# Editing a nanobody against a Bacillus Knr4/Smi1-like protein

The target is a Knr4/Smi1-like domain-containing protein from Bacillus, and the sequence used here may be one domain of it.

Target sequence: MDNIFHKYIEDMDLEQPTSLENITVIESQLNISFPTDYISFMLESNGAEGAIGENGYLQLWSIDVLIQHNEGYEVKEFAPGVTLFGSDGGNVAYGFFEKGGETQIIEIPLMGMDLDEMAVISNTFVDFLDCLYNEE

The binder is a nanobody, a single antibody domain whose framework supports three variable loops, CDR1, CDR2 and CDR3.

Starting design: ELQLVESGGGLVQAGGSLTVSCAASGRTFSDFALGWSRQAPGKERELVAGIDGDGIAMYADTVKGRFTISRDNAKNTLYLQMNSLKPEDTAMYYCAANSNPYSPRNFDYWGQGTQVTVSG

In silico complex, binder last:
Amino acid sequence: MDNIFHKYIEDMDLEQPTSLENITVIESQLNISFPTDYISFMLESNGAEGAIGENGYLQLWSIDVLIQHNEGYEVKEFAPGVTLFGSDGGNVAYGFFEKGGETQIIEIPLMGMDLDEMAVISNTFVDFLDCLYNEE
Amino acid sequence: ELQLVESGGGLVQAGGSLTVSCAASGRTFSDFALGWSRQAPGKERELVAGIDGDGIAMYADTVKGRFTISRDNAKNTLYLQMNSLKPEDTAMYYCAANSNPYSPRNFDYWGQGTQVTVSG
Repeated sequence: MDNIFHKYIEDMDLEQPTSLENITVIESQLNISFPTDYISFMLESNGAEGAIGENGYLQLWSIDVLIQHNEGYEVKEFAPGVTLFGSDGGNVAYGFFEKGGETQIIEIPLMGMDLDEMAVISNTFVDFLDCLYNEE
Repeated sequence: ELQLVESGGGLVQAGGSLTVSCAASGRTFSDFALGWSRQAPGKERELVAGIDGDGIAMYADTVKGRFTISRDNAKNTLYLQMNSLKPEDTAMYYCAANSNPYSPRNFDYWGQGTQVTVSG
């Protein structure tokens, strides 16, 4: 499949797509506006897992488990404004951070989660994938 | 009620491998998030690895790449495969479970522990 995501997902296991209707329901329940390029990815594959670039690993969670995972990690209590969407398969989680009407993509520890431990990766989902792809 | 019993601990040389296991009884693992925690002498208990009900695993940075958590719901058993063991891995290893299958933290149930000692 030839699109802007192709090179990032070459070594990943993909999933069946979700629908825009399902995404919209989950947006409403999470009270978030997902980035447009994240939506575009999920309309092609509802999650993915595998190697990204030479040194990166990404577990991109299905949209259908986002609410349960964010509740299970108590994200609203420990990292208000963050919505997690994936991990590196270890202690690093990836999330959307909403502040002032803008959304950034961030990393934060799963163990010891705190906004003070958050780091901004990018402003778009495509740039997030590019950062993981070029990770040393 | 869910009861957890660890086994497989012992003495191993630095650089060696060991698998510890946790058997459940009373209830099945299938509705639980699971984890392994450890406590070394004079230190606080720390979460080493977790695995949720969907099989998504996480690891502490100190063990990532060396340890593998896995679950076999049909056998009601949790495993921790430990490779490239270091003396710093010496600890009592505890099996743990949370009745929320999406939260491999804040565990409700704990085993008695199994001792792992790494010499070298």

Residues are numbered sequentially along each chain, not by an antibody scheme. None of these binders has been made or tested, and all structures and outcomes are computed.

The target's site includes a helical stretch with Q68, H69, G72 and Y73, followed by acidic E74. Nearby lie Q59 and W61, a polar loop from D88 to N91, and the hydrophobic pair L110 and M111. The nanobody begins with CDR3 along the helical stretch and CDR2 beside the polar loop and hydrophobic pair. Each round edits the current lead, meaning the best design so far.

## Round 1: M to Y at position 58

Binder M58, in CDR2, rests against target Y73, L110 and M111. With tyrosine there, the design is much less likely to bind, by the model. No reliable pose emerges, but a rigid ring may fit poorly where flexible methionine sits, at least with the surrounding binder residues unchanged.

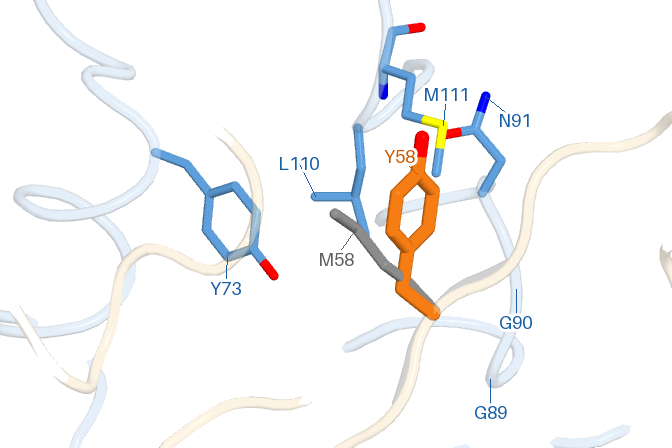
M to Y at position 58, overlaid on the earlier pose, with the old side chain gray, the new one orange, and target residues including Y73, L110 and M111 blue. Only one of the repeated predictions is pictured each time, with dashes for its possible hydrogen bonds; the description keeps to bonds found in a majority of the models.

## Round 2: G to V at position 53

Binder G53, also in CDR2, has no consistent contact with the target. The model rates the valine variant less likely to bind and cannot place it with confidence. Glycine permits backbone shapes that branched valine resists, so the edit may distort the loop.

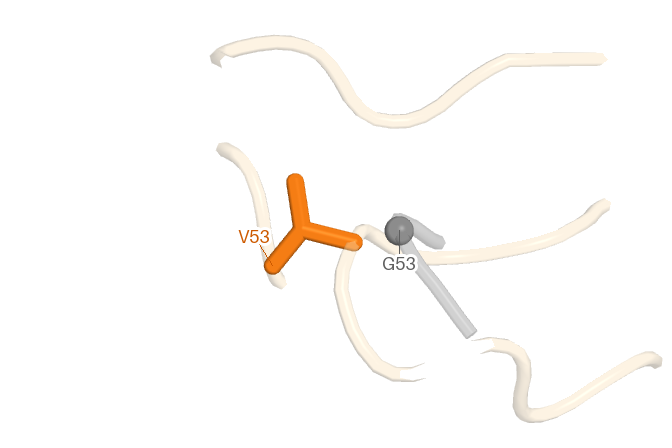
G to V at position 53, with no target residue near enough to draw.

## Round 3: M to S at position 58

Small, polar serine replaces the methionine lying against target Y73, L110 and M111. Predicted binding becomes far less likely, and the pose is uncertain. Serine is probably too short to cover this hydrophobic surface.

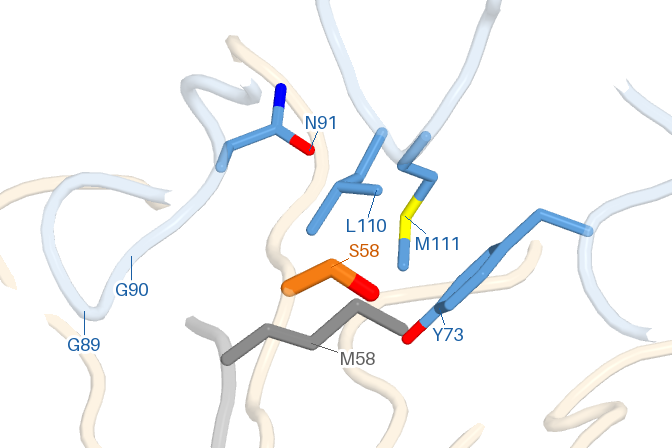
M to S at position 58, beside target Y73, L110 and M111.

## Round 4: M to K at position 58, Y to S at 59, N to Y at 100, S to Q at 103

In CDR2, M58 covers the hydrophobic pair and Y59 shares a backbone hydrogen bond with target N91. In CDR3, N100 grazes target G72, while S103 sits against it and hydrogen-bonds to its backbone.

Together the edits leave the design much less likely to bind, by the model, with no dependable pose. A lysine charge on a hydrophobic surface could be costly, though no single edit can be blamed.

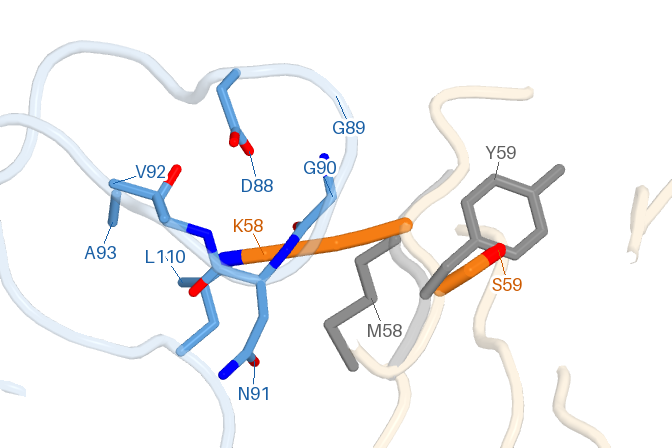
M to K at position 58 and Y to S at 59, overlaid on the earlier pose near target D88 through A93 and L110.

## Round 5: P to I at position 104

Binder P104, in CDR3, leans on target Y73. The model finds the isoleucine variant far less likely to bind and gives no trustworthy placement. Hydrophobic character alone seems insufficient here, and branching close to the backbone may suit the loop poorly.

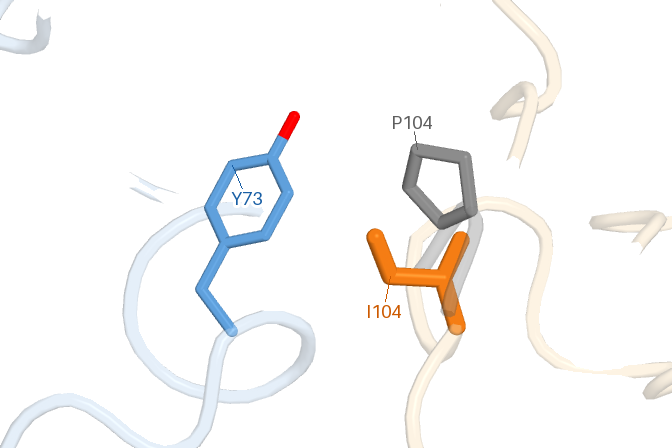
P to I at position 104, beside target Y73.

## Round 6: Y to N at position 102

The ring of binder Y102, in CDR3, lies against target Q68 and H69. Asparagine makes binding much less likely in the prediction. Its contacts are uncertain, but a short amide probably cannot replace the broad surface that tyrosine offers the helix.

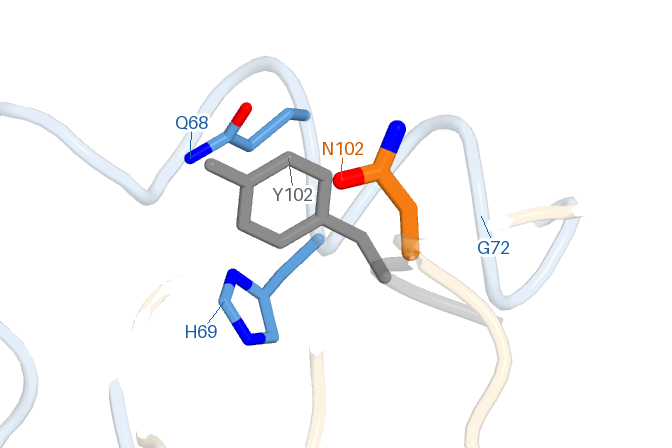
Y to N at position 102, with target Q68, H69 and G72.

## Round 7: A to G at position 57, Y to W at 102, S to N at 103, P to Y at 104

Binder A57, in CDR2, brushes target Q59 and G89, while the three CDR3 residues line target Q68, H69, G72 and Y73. By the model, this combination is far less likely to bind. No clear pose results. Enlarging three consecutive residues may spoil the fit along the helix, and glycine may loosen CDR2.

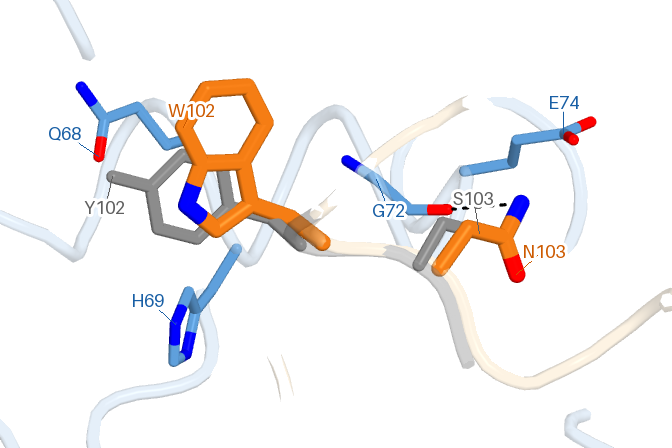
Y to W at position 102 and S to N at 103, with target Q68, H69, G72 and E74.

## Round 8: M to F at position 58

Phenylalanine keeps the hydrophobic character of binder M58, which touches target Y73, L110 and M111. The variant is predicted to be much less likely to bind and has no reliable pose. As in round 1, an aromatic ring seems hard to accommodate as a lone change. The starting design remains the current lead.

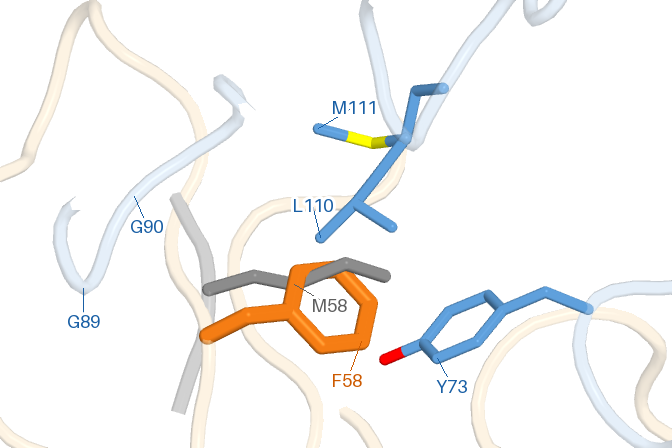
M to F at position 58, near target Y73, L110 and M111.

## Round 9: I to Y at position 56, M to Y at 58, P to F at 104, F to Y at 107

In CDR2, I56 only skims target Q59, W61 and H69, and M58 meets Y73 and the hydrophobic pair. In CDR3, P104 touches target Y73, and F107 has no lasting contact. The model judges this design much more likely to bind, and it becomes the current lead with all four edits.

Binder Y56 now presses against target Q59, W61 and H69 and hydrogen-bonds to the backbone of S62. Y58 lies against target G90, N91 and M111, F104 makes a backbone hydrogen bond to target Y73, and Y107 still lacks a steady partner. Unedited binder D54 gains contact with target V65 and hydrogen bonds to Q68 and H69. Binder Y59 and S103 lose their hydrogen bonds to target N91 and G72, respectively.

Tyrosine at 58 is unfavorable alone in round 1, so its effect depends on the accompanying edits. Perhaps Y56 fills an underused surface and settles CDR2 where the second ring fits, but the gain belongs to the set.

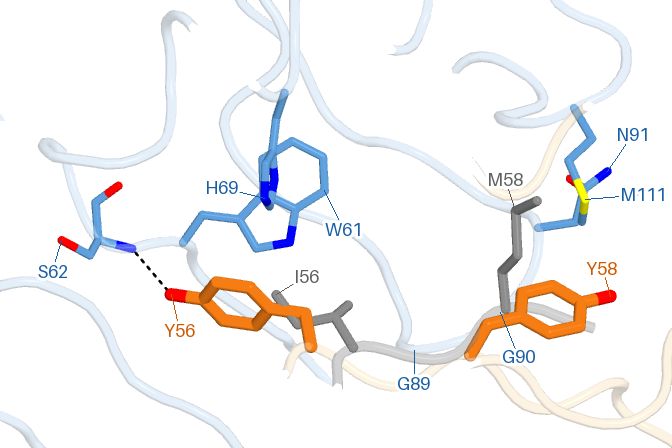
M to Y at position 58 and I to Y at 56, with target W61, S62, H69, G90, N91 and M111.

## Round 10: Y to N at position 58, N to S at 100, Y to D at 102, F to M at 104

In the current lead, Y58 touches target G90, N91 and M111, and Y102 touches Q68 and H69. Binder N100 and F104 hydrogen-bond to target G72 and Y73, respectively. Binding is far less likely after these edits, according to the model.

N58 reaches only target G90, and S100 loses steady contact. D102 still meets target Q68 and H69, and M104 rests on Y73. Removing three aromatic rings probably leaves a thinner interface.

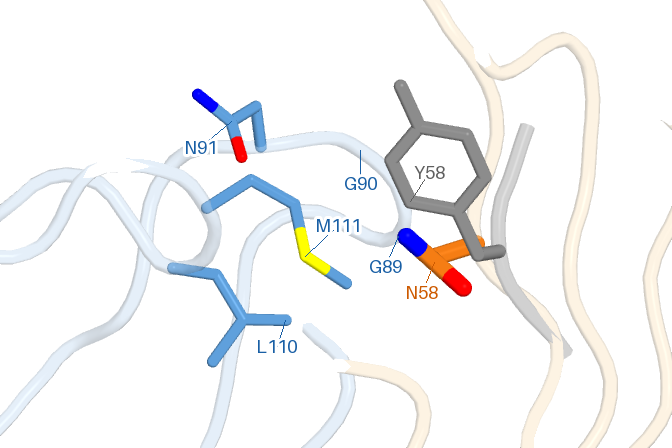
Y to N at position 58, with target G90, N91 and M111.

## Round 11: D to S at position 52, Y to R at 58, Y to N at 102, F to I at 104

Binder D52, in CDR2, lightly touches target H69. Y58 spans the target's polar loop and M111, while Y102 and F104 engage the helical stretch. The model rates the variant much less likely to bind and finds no convincing pose. Asparagine at 102 and isoleucine at 104 each harm the starting design alone, so both may contribute here.

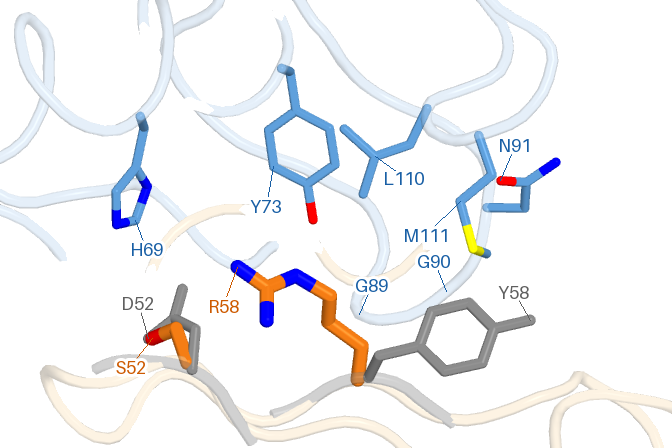
Y to R at position 58 and D to S at 52, overlaid on the earlier pose near target H69, G90, N91 and M111.

## Round 12: A to T at position 57

Binder A57 now hydrogen-bonds through its backbone to target Q59. With threonine, the design is more likely to bind, by the model, and takes over as the current lead.

T57 keeps the same bond. Binder S103 regains its hydrogen bond to the backbone of target G72 as N100 loses its own. Binder L47 leaves target M111, and D54 loses its bond to target Q68. These contacts do not readily explain the gain, though branched threonine may steady an extended backbone between the two tyrosines.

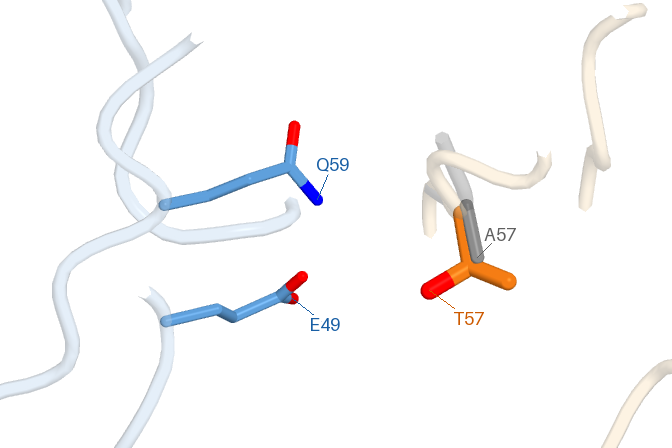
A to T at position 57, with target E49 and Q59.

## Round 13: D to R at position 54, Y to R at 56, Y to K at 102, F to D at 104

Binder D54 grazes target V65 and H69, and Y56 engages Q59, W61, S62 and H69. Binder Y102 and F104 follow the helical stretch. Modelled binding becomes far less likely, with no settled pose. Three rings give way to charged groups, which are probably costly to bury without opposite charges nearby.

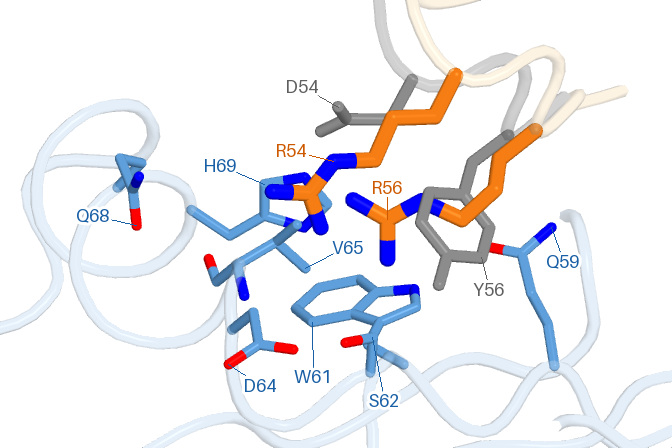
Y to R at position 56 and D to R at 54, overlaid on the earlier pose near target Q59, W61, V65 and H69.

## Round 14: T to K at position 57, Y to A at 58, F to P at 104, N to R at 106

Binder T57 and F104 make backbone hydrogen bonds to target Q59 and Y73. Y58 covers target G90, N91 and M111, and N106, in CDR3, just reaches target E74. The resulting design is much less likely to bind in the model's estimate.

R106 forms a salt bridge with target E74, and P104 leans on Y73. However, both backbone bonds disappear, and K57 and A58 make only glancing contacts. The new charge pair apparently cannot offset the other changes.

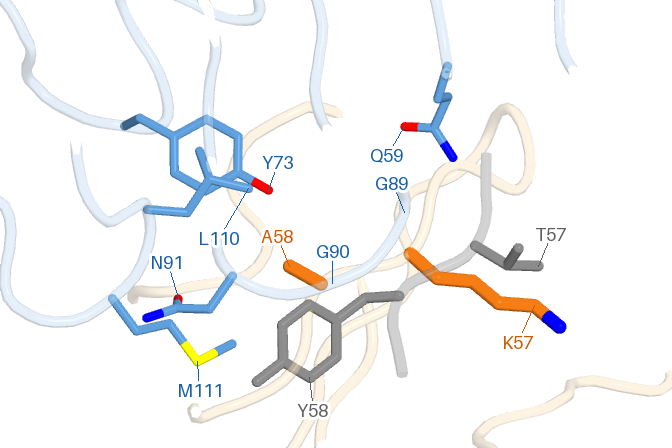
Y to A at position 58 and T to K at 57, with target Q59, G90, N91 and M111.

## Round 15: Y to L at position 56

Binder Y56 lies against target Q59, W61 and H69 and bonds to the backbone of S62. Leucine leaves the design less likely to bind, by the model. L56 retains only the contact with target Q59, and new CDR3 contacts with target V65, Q68 and E74 do not compensate. This isolated edit suggests that tyrosine's broad ring, its hydroxyl or both matter here.

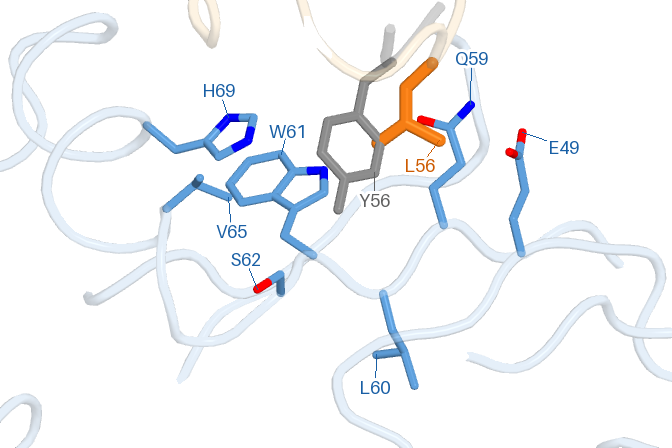
Y to L at position 56, with target Q59, W61, S62 and H69.

## Round 16: F to I at position 29, Y to I at 56, Y to M at 58, N to R at 106

Binder F29, in CDR1, has no regular target contact, and N106 skims target E74. Y56 and Y58, which cover the target around W61 and G90, return to their starting identities. The prediction makes this variant far less likely to bind.

I56 keeps target W61 and H69 but loses Q59 and S62, and M58 keeps G90 and M111 but loses N91. I29 finds no partner, and R106 forms no salt bridge this time. Losing the tyrosines is the likeliest cause, although the edits are not separated.

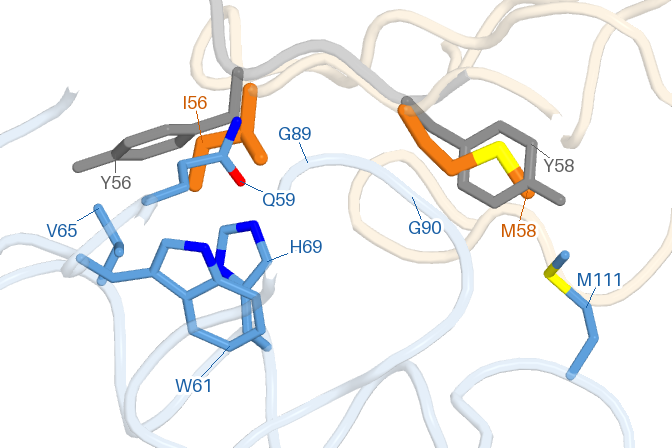
Y to I at position 56 and Y to M at 58, with target Q59, W61, H69, G90 and M111.

## Round 17: S to L at position 103

Binder S103 nestles against target G72 and Y73 and hydrogen-bonds to the G72 backbone. By the model, leucine makes binding much less likely. L103 loses that bond and only brushes both residues. Binder F104 also loses its bond to target Y73, and R105 no longer rests against that residue. Leucine lacks a hydroxyl, and its bulk probably pushes this part of CDR3 off the helix.

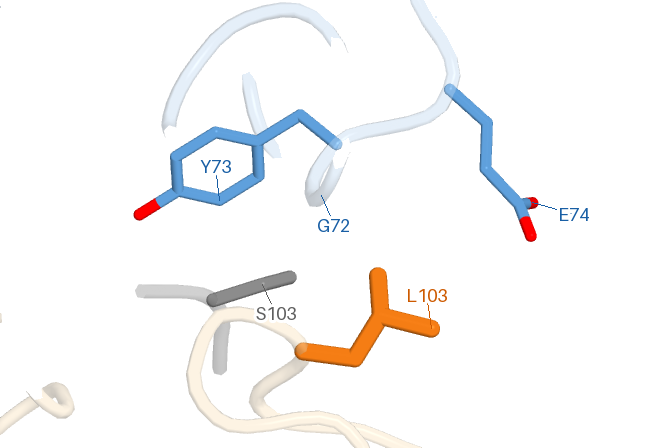
S to L at position 103, with target G72, Y73 and E74.

## The final design

The best design overall comes from round 12. It carries I to Y at position 56, A to T at 57, M to Y at 58, P to F at 104 and F to Y at 107. The model places it confidently and rates it much more likely to bind than the start.

Final sequence: ELQLVESGGGLVQAGGSLTVSCAASGRTFSDFALGWSRQAPGKERELVAGIDGDGYTYYADTVKGRFTISRDNAKNTLYLQMNSLKPEDTAMYYCAANSNPYSFRNYDYWGQGTQVTVSG

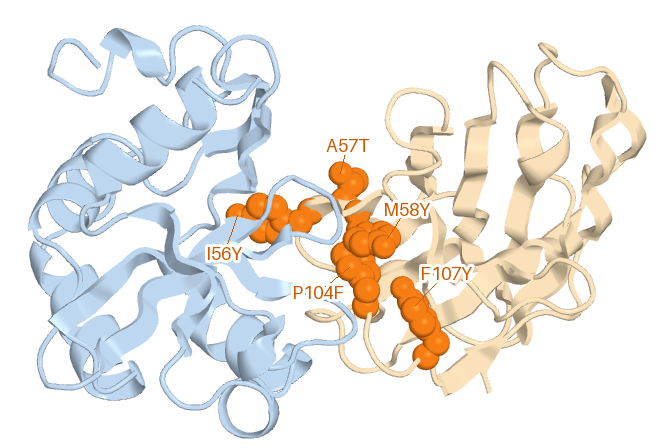
The whole final complex, with the target pale blue, the binder pale orange and side chains that differ from the start as orange spheres.

## What this target wants from a binder

In CDR2, the predictions favor tyrosine at 56, covering target Q59, W61 and H69 and bonding to S62. They prefer threonine to alanine at 57. Tyrosine at 58 reaches target G90, N91 and M111, but is favored only in combination with other edits.

In CDR3, they favor tyrosine at 102 against target Q68 and H69, and small, hydrogen-bonding serine at 103 against G72. Binder F104 and R105 hydrogen-bond to target Y73, with R105 also touching F78. The separate value of binder F104 and Y107 is unknown.

The predictions argue against valine at 53, leucine at 103, isoleucine at 104, and trading the interface rings for short or charged side chains. Overall, they favor broad aromatic contact supported by backbone hydrogen bonds.